The target is a DUF3231 family protein from Halalkalibacter krulwichiae.

Target sequence: MEKGFYISSGIPEMTHKVDFIEHQNFLAGFFGDKRPLVAPEVTNLYANFQRNALGIATIRAFCQSATSKEVYKHFVRGEEIGRKHCEVLASHLKEHNLQVPLSWDTHVIESSANVFSDKLMMFAIVTLTNFSMTFYGLGLATSSKKDLGIMYNRFLAEIQLYSEDGGNILIENAWLESPPKV

Starting binder, a 68-residue minibinder: SSMVKSLLEFHEKNFEKLKDDLKAELKEYFKEYDDDDDEEEVKKELKALDKLWDSLSDDFMEKLEELQ

Backbone model:
């Protein structure tokens, strides 16, 4: 049974490929960028894809409620970043015969107009951005395949810039007080 | 199909955790940083957010099943 980071229900077909890796080949290619994925790498790709997909759909719904042009523009940028990240994550999954939905949520978006305040939506996006940094960091720390490490480092840099922009919007609108002083 | 079943279980468990964490952080933001917010209005917005995320989860699960 998987422990710690792994989900106990697993993803059996994905781990099946790992079972056929011979010891010599596994060690020789473990840090390369051409080997099959191992279970932790697949799990992180799926987790990060799912989080981004739900975040993108959330942002698209939030665009229907946004009243500030600055907030709306921030959401459009966030959707673009998330879509690009999802496409890269999905491409790694597809390379290993695993497909995920890239288009869904249309009726949810249409029904979300004028439901949320800009303030609540911004706090939600700031929180989701913080989750992105946490989970990309975990992906980087637990993925030894070189191309995944490069991917997660790039994603982290992009999300950090997006987080800075979000923080500036919060400060400009007086929605964020200064951090507590120790 | 076994793969899709496993992905659905993973999605449901992982999404519920993400939803719970988001709600906890949002409650903390409004509790810690806002002297003037209408508590009842914030509760209504959080409830609406919960419904949104449930609908998104259902739509994603439906689309994941269609990959069969």

None of these binders has been made or tested, and all structures and binding effects are computed predictions.

Mutant L22N: predicted to bind far more loosely than the working design, which at this point is the starting binder. L22, in the binder's first helix, rests against target A124 and T127. The mutant has no reliable bound model, so its contacts are unknown, but a shorter, polar asparagine is probably a poor substitute for leucine's hydrocarbon here.

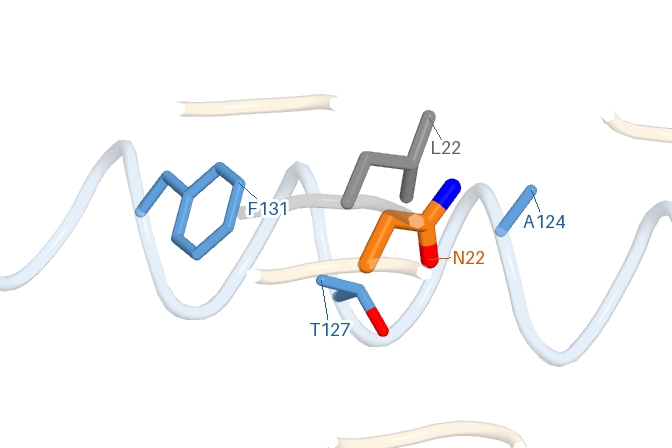
L22N overlaid on the earlier pose near target A124, T127 and F131, with the old side chain gray, the new one orange and target residues blue. Dashes in these pictures mark polar contacts in a single prediction; a bond that most other predictions lack is treated as absent in the text.

Let's talk about W53Q. It is predicted to hurt binding badly. W53, in the binder's second helix, hydrogen-bonds to target T58 and lies against target L128. Glutamine can also donate a hydrogen bond, but it lacks the broad ring, which may be why no convincing complex emerges.

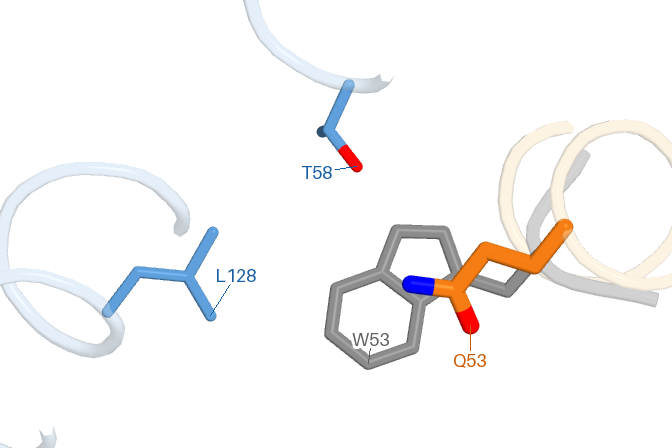
W53Q overlaid on the earlier pose, with target T58 and L128.

Should the binder carry L22R, its affinity is expected to fall sharply. Again the model cannot place the binder with confidence. Arginine brings a long, charged side chain to leucine's spot beside target A124 and T127, where it plausibly fits badly and is costly to bury. L22 stays.

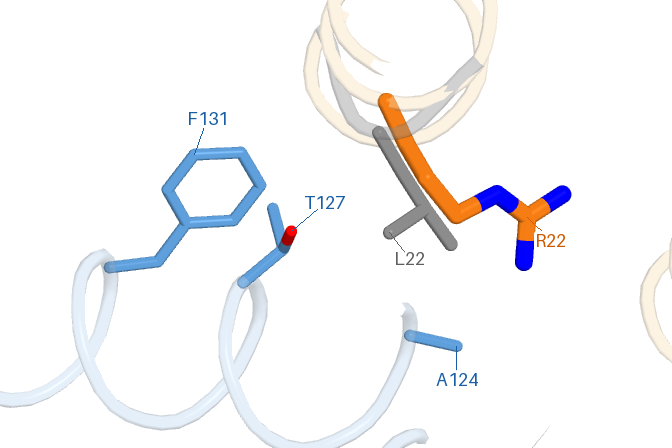
L22R overlaid on the earlier pose, with target A124, T127 and F131.

Mutant L7N/N14R/L67Q: predicted to be on par with the working design. Binder N7 only grazes target Y46, where leucine packed. R14 gives up a hydrogen bond to target Q50 and lies against target A47, close to the like charge of target R51. Near the binder's C terminus, Q67 keeps leucine's contact with target P101 and forms backbone-mediated hydrogen bonds with target Q99 and V100. Gains and losses may cancel, and none of the mutations is kept.

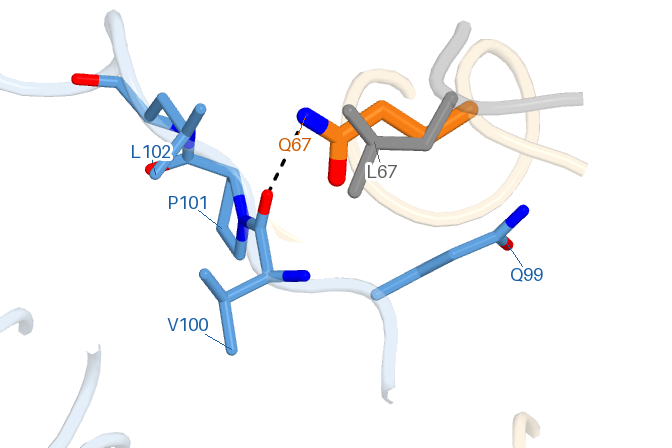
L67Q with target Q99, V100, P101 and L102.

Consider F60R. It is predicted to weaken binding greatly. F60, in the binder's second helix, nestles against target F49, P101 and W104, a set of rings well suited to phenylalanine. The arginine mutant yields no dependable pose, suggesting that a flexible, charged side chain cannot fill this nonpolar site.

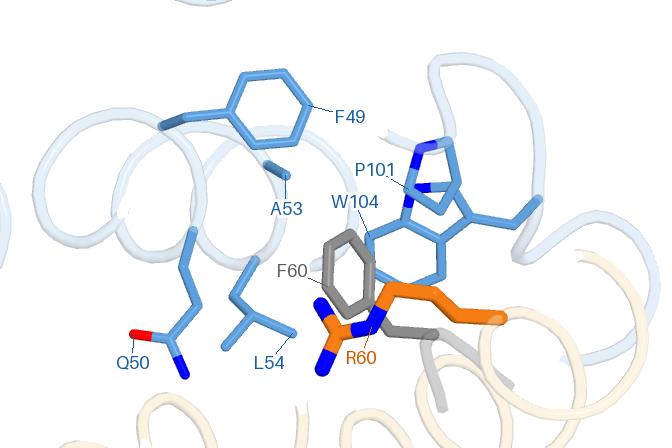
F60R overlaid on the earlier pose, with target F49, Q50, A53, L54, P101 and W104.

With L18M/L26A/Y29E, the binder's affinity is expected to fall. All three sit in its first helix, and the pose shifts. M18 keeps target F131 but trades target R51 for T127 and L128. Binder L26 and Y29 both covered target F123, whereas A26 merely brushes target L120, and E29 hydrogen-bonds to the backbone of target E177 while approaching its negative charge. Uncovering F123 and pairing like charges could both contribute, and the mutant is set aside.

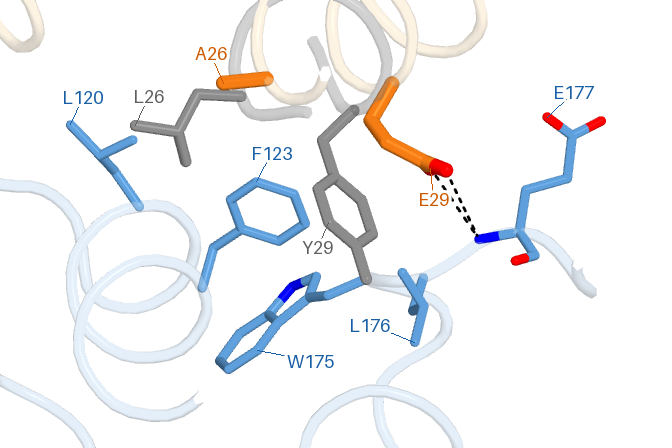
Y29E and L26A with target L120, F123, W175, L176 and E177, the old binder overlaid on the new pose.

Mutant F15W/E45S/F60L: modelled as far looser than the working design. The binder moves, and each mutated position loses its partners. W15 leaves target L54 and scarcely reaches target F135. S45 lies by target T43, without glutamate's hydrogen bonds to target S117. L60 ends up on target T127, away from the rings that held phenylalanine. With so much displaced, no single mutation can be blamed.

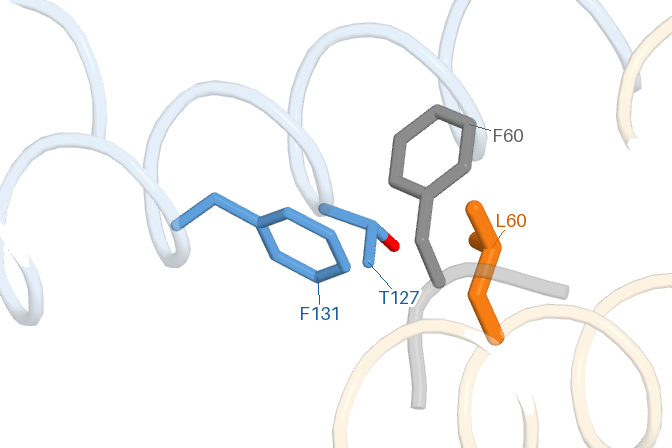
F60L with target T127 and F131, the old binder overlaid on the new pose.

Now take L26I/L56K/F60Y. It is predicted to hurt binding severely. The binder docks in a different way, with I26 on target T43 and Y46 instead of F123 and A124. K56 leaves target A57 for F131 and a hydrogen bond to target T134, while Y60 lies on target A124, T127 and L128. Adding a charge and a hydroxyl to a nonpolar face may disfavor the original pose, though their effects cannot be separated.

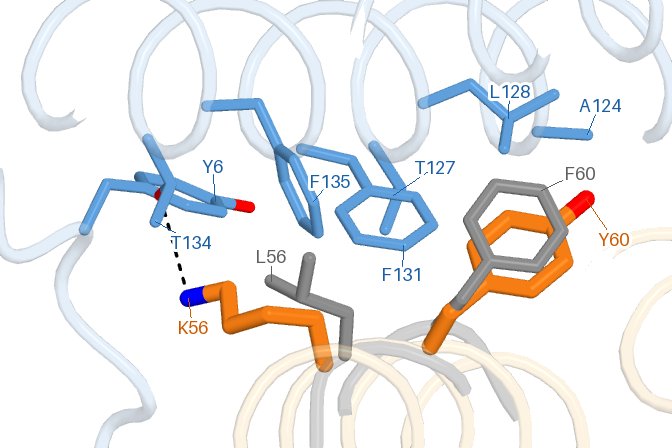
L56K and F60Y with target Y6, A124, T127, L128, F131, T134 and F135, the old binder overlaid on the new pose.

Should the binder carry L22M, its predicted affinity drops steeply. Methionine is nonpolar and close to leucine in size, yet it too gives no trustworthy complex. Together with the asparagine and arginine mutants, this suggests that the site by target A124 and T127 depends on leucine's branched shape as well as its hydrophobicity.

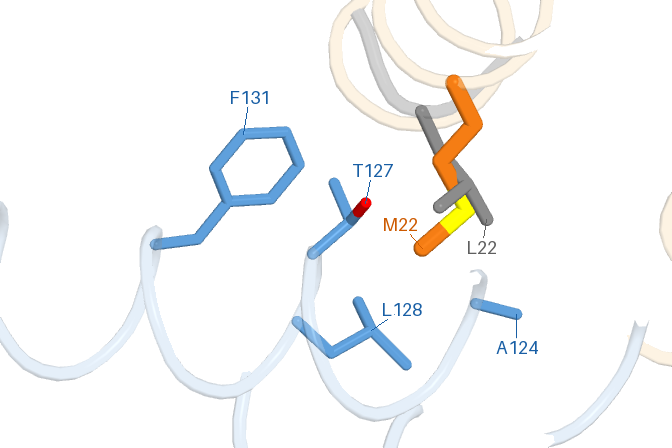
L22M overlaid on the earlier pose, with target A124, T127, L128 and F131.

Mutant D34F: predicted to bind more tightly than the working design. D34, in the loop between the binder's helices, has no lasting contact with the target. Phenylalanine reaches target K119, L120 and F123, probably extending the hydrophobic interface over the two nonpolar side chains and the lysine's hydrocarbon stem. Elsewhere, binder H11 gains a hydrogen bond to target Y46, while binder F30 lets go of target K119 and binder L22 of target A124. This mutant becomes the working design.

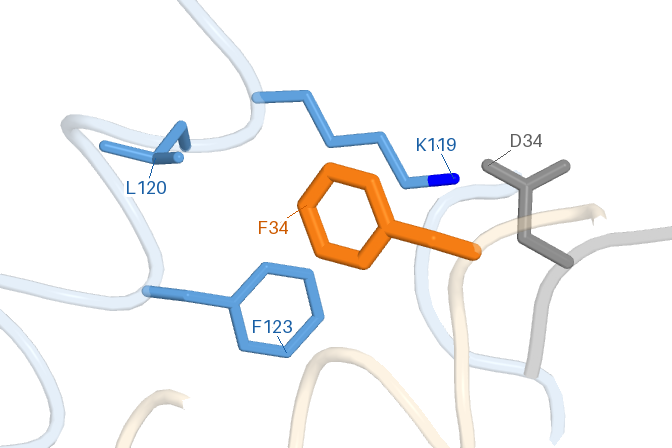
D34F with target K119, L120 and F123.

Let's look at D21A. It makes little difference to predicted binding. Aspartate and alanine both touch target F131 from the binder's first helix, so the carboxylate appears to add little. Binder L64 picks up target V100 and binder F34 loses target L120. The working design keeps D21.

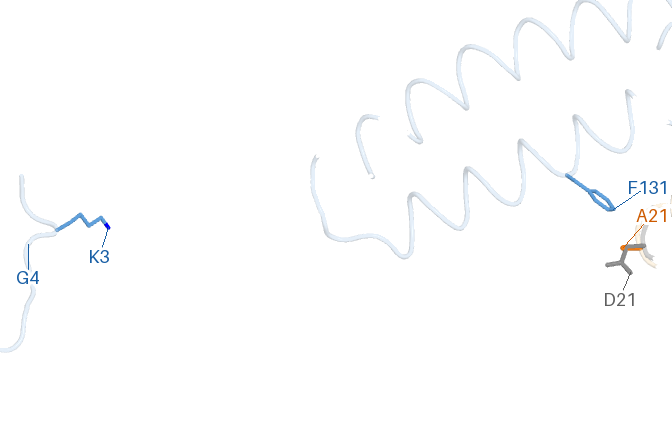
D21A with target K3, G4 and F131.

If the binder carries L7S/L22Y/L46A, its affinity is expected to fall a long way. The small S7 and A46 lose hold of the target, where the leucines touched target Y46 and L98, and target L120, respectively. Y22 keeps target T127, L128 and F131 and adds a hydrogen bond to the backbone of target A124. That bond evidently cannot make up for the lost packing or for any strain from the larger ring, and the mutant is dropped.

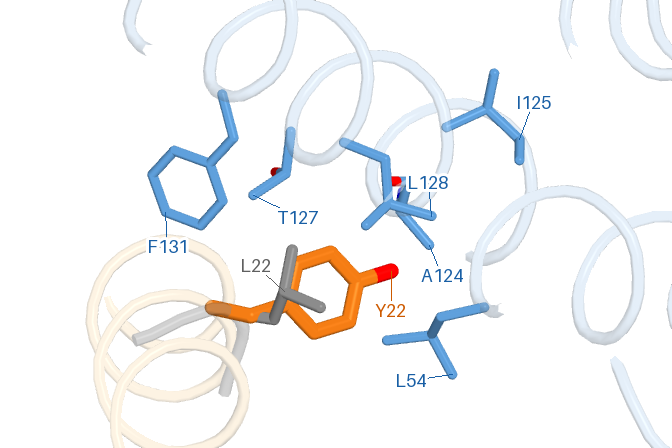
L22Y with target L54, A124, I125, T127, L128 and F131.

Mutant L56I: modelled as tighter than the working design. In the binder's second helix, leucine touches target L54, A57 and V108, and isoleucine keeps only L54 and A57. The contacts do not explain the gain, although branching nearer the backbone may fit this nonpolar surface more snugly. L56I joins D34F in the working design.

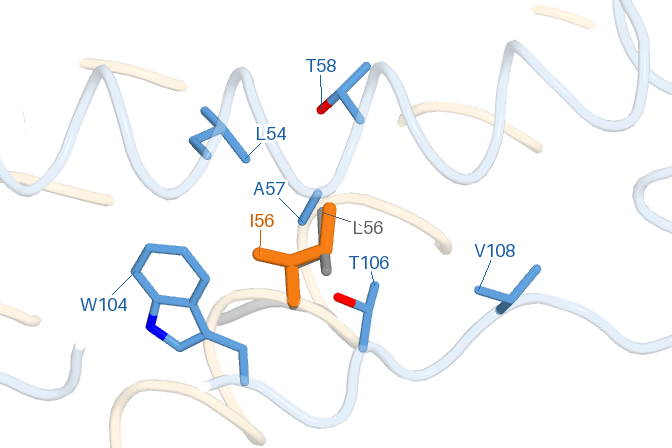
L56I with target L54, A57, T58, W104, T106 and V108.

Consider E25Q. It is predicted to hurt binding substantially. E25, in the binder's first helix, lies against target T127. In the mutant the pose shifts, Q25 only skims target Y46 and Q99, and binder H11 loses its hydrogen bond to target Y46. The glutamate has no salt bridge to the target to lose, so the contacts leave this large effect unexplained. E25 stays.

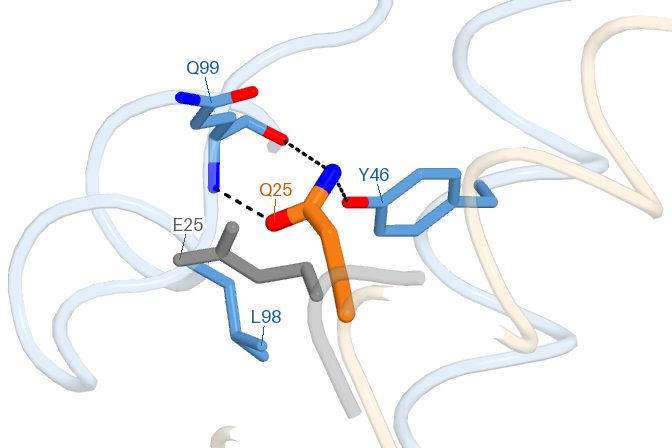
E25Q with target Y46, L98 and Q99, the old binder overlaid on the new pose.

Should the binder carry L7M, its affinity is expected to hold steady. Near the binder's N terminus, leucine rests on target Y46 and L98, while methionine makes no persistent contact. This packing seems dispensable, in line with the earlier neutral mutant containing L7N. The working design is unchanged.

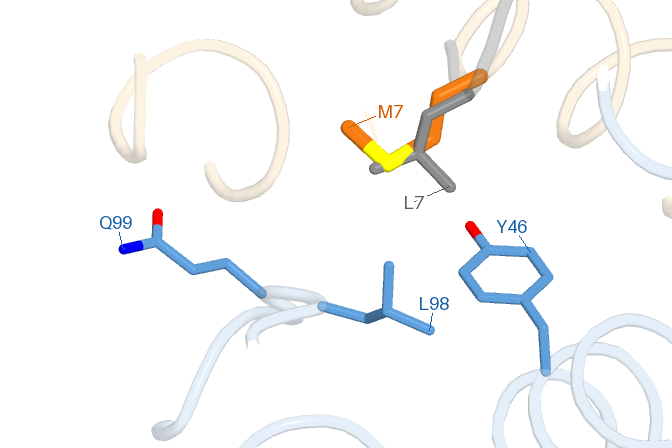
L7M with target Y46, L98 and Q99.

Mutant L7M/H11T/E25Q: predicted to bind more tightly than the working design. Binder M7 lightly touches target Y46 and L98, and Q25 sits on target T127 as glutamate did. T11 gives up histidine's side-chain hydrogen bond to target Q50, but keeps the backbone one, the bond to target Y46 and the packing on both. Binder F15 gains target Q50, and binder I56 gains target T58.

The smaller threonine may let the helices settle closer. However, H11T is never tried alone, and since L7M alone is neutral and E25Q alone is strongly unfavorable, the gain can only be assigned to the combination. All three mutations enter the working design.

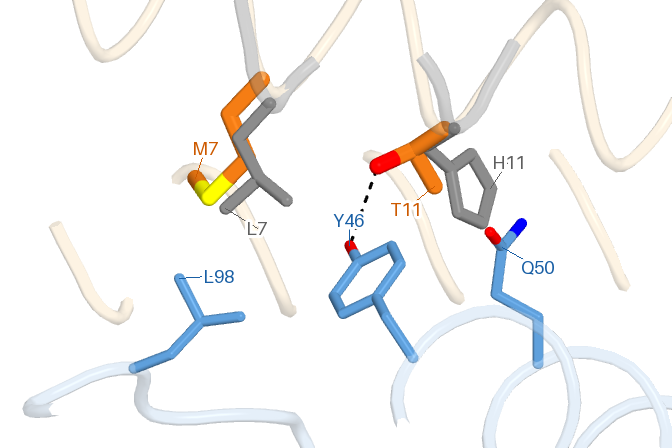
H11T and L7M with target Y46, Q50 and L98.

Now take F30L. It is predicted to damage binding badly. By this stage F30, late in the binder's first helix, has no stable target contact, and neither does leucine. Even so, the pose shifts, and binder L18, I56 and L67 lose target F131, T58 and Q99, respectively. Direct contacts offer no explanation, but the ring may brace the binder's own fold. F30 stays.

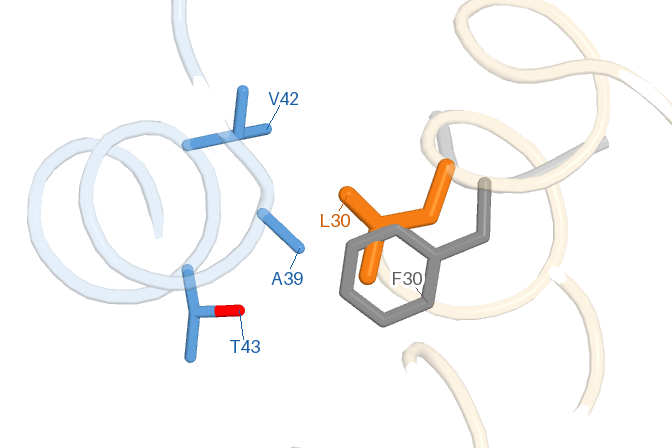
F30L with target A39, V42 and T43, the old binder overlaid on the new pose.

With M3L/N14L/Y29N, the binder's affinity is expected to fall sharply. Binder position 3 stays off the target with either residue. In a shifted pose, L14 trades asparagine's hydrogen bond to target Q50 for packing on target R51, F131 and F135. N29 loses tyrosine's contacts with target F123 and V126 and its hydrogen bond to target N130, and binder F34 also leaves F123. An earlier mutant tolerates losing N14, so the missing tyrosine is a plausible cause, though it is not isolated. The mutant is not kept.

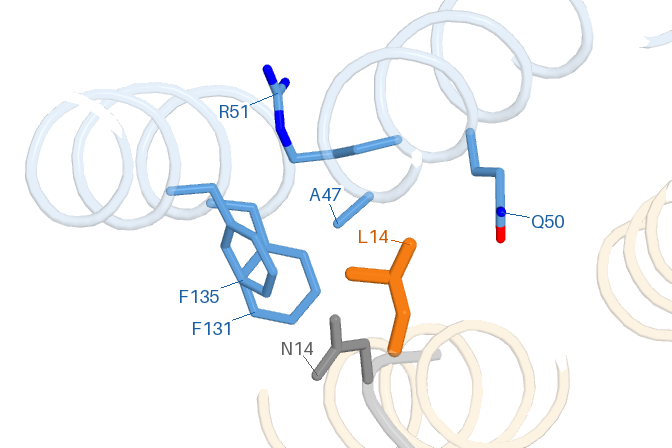
N14L with target A47, Q50, R51, F131 and F135, the old binder overlaid on the new pose.

The best design overall carries L7M/H11T/E25Q/D34F/L56I. It has a confidently modelled interface and is predicted to bind far better than the starting binder.

Final binder: SSMVKSMLEFTEKNFEKLKDDLKAQLKEYFKEYFDDDDEEEVKKELKALDKLWDSISDDFMEKLEELQ

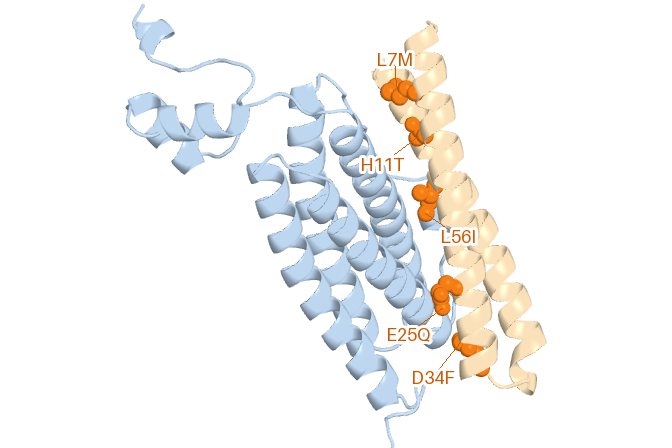
The final complex, with the target pale blue, the binder pale orange and the side chains that differ from the start as orange spheres.

Against this target, the predictions favor a broad, well-fitted nonpolar face across both binder helices. The clearest requirements are leucine at binder position 22, against target T127, L128 and F131; tryptophan at 53, hydrogen-bonded to target T58; and phenylalanine at 60, against target F49 and P101. Isoleucine is preferred to leucine at binder position 56, over target L54 and A57. Phenylalanine at binder position 34 adds cover on target K119, L120 and F123, alongside binder L26 and Y29.

The favored design also has polar anchors: binder T11 and N14 at target Y46 and Q50, and binder E45 at target S117. Their separate contributions are untested, and Q25 is favored only in company with M7 and T11. Binder positions 7 and 21 show some tolerance.

The predictions argue against polar or charged replacements at binder positions 22, 53 and 60, and against combinations that uncover target F123. Even mild-looking swaps such as L22M and F30L are best avoided, since a side chain's shape can matter whether or not it touches the target.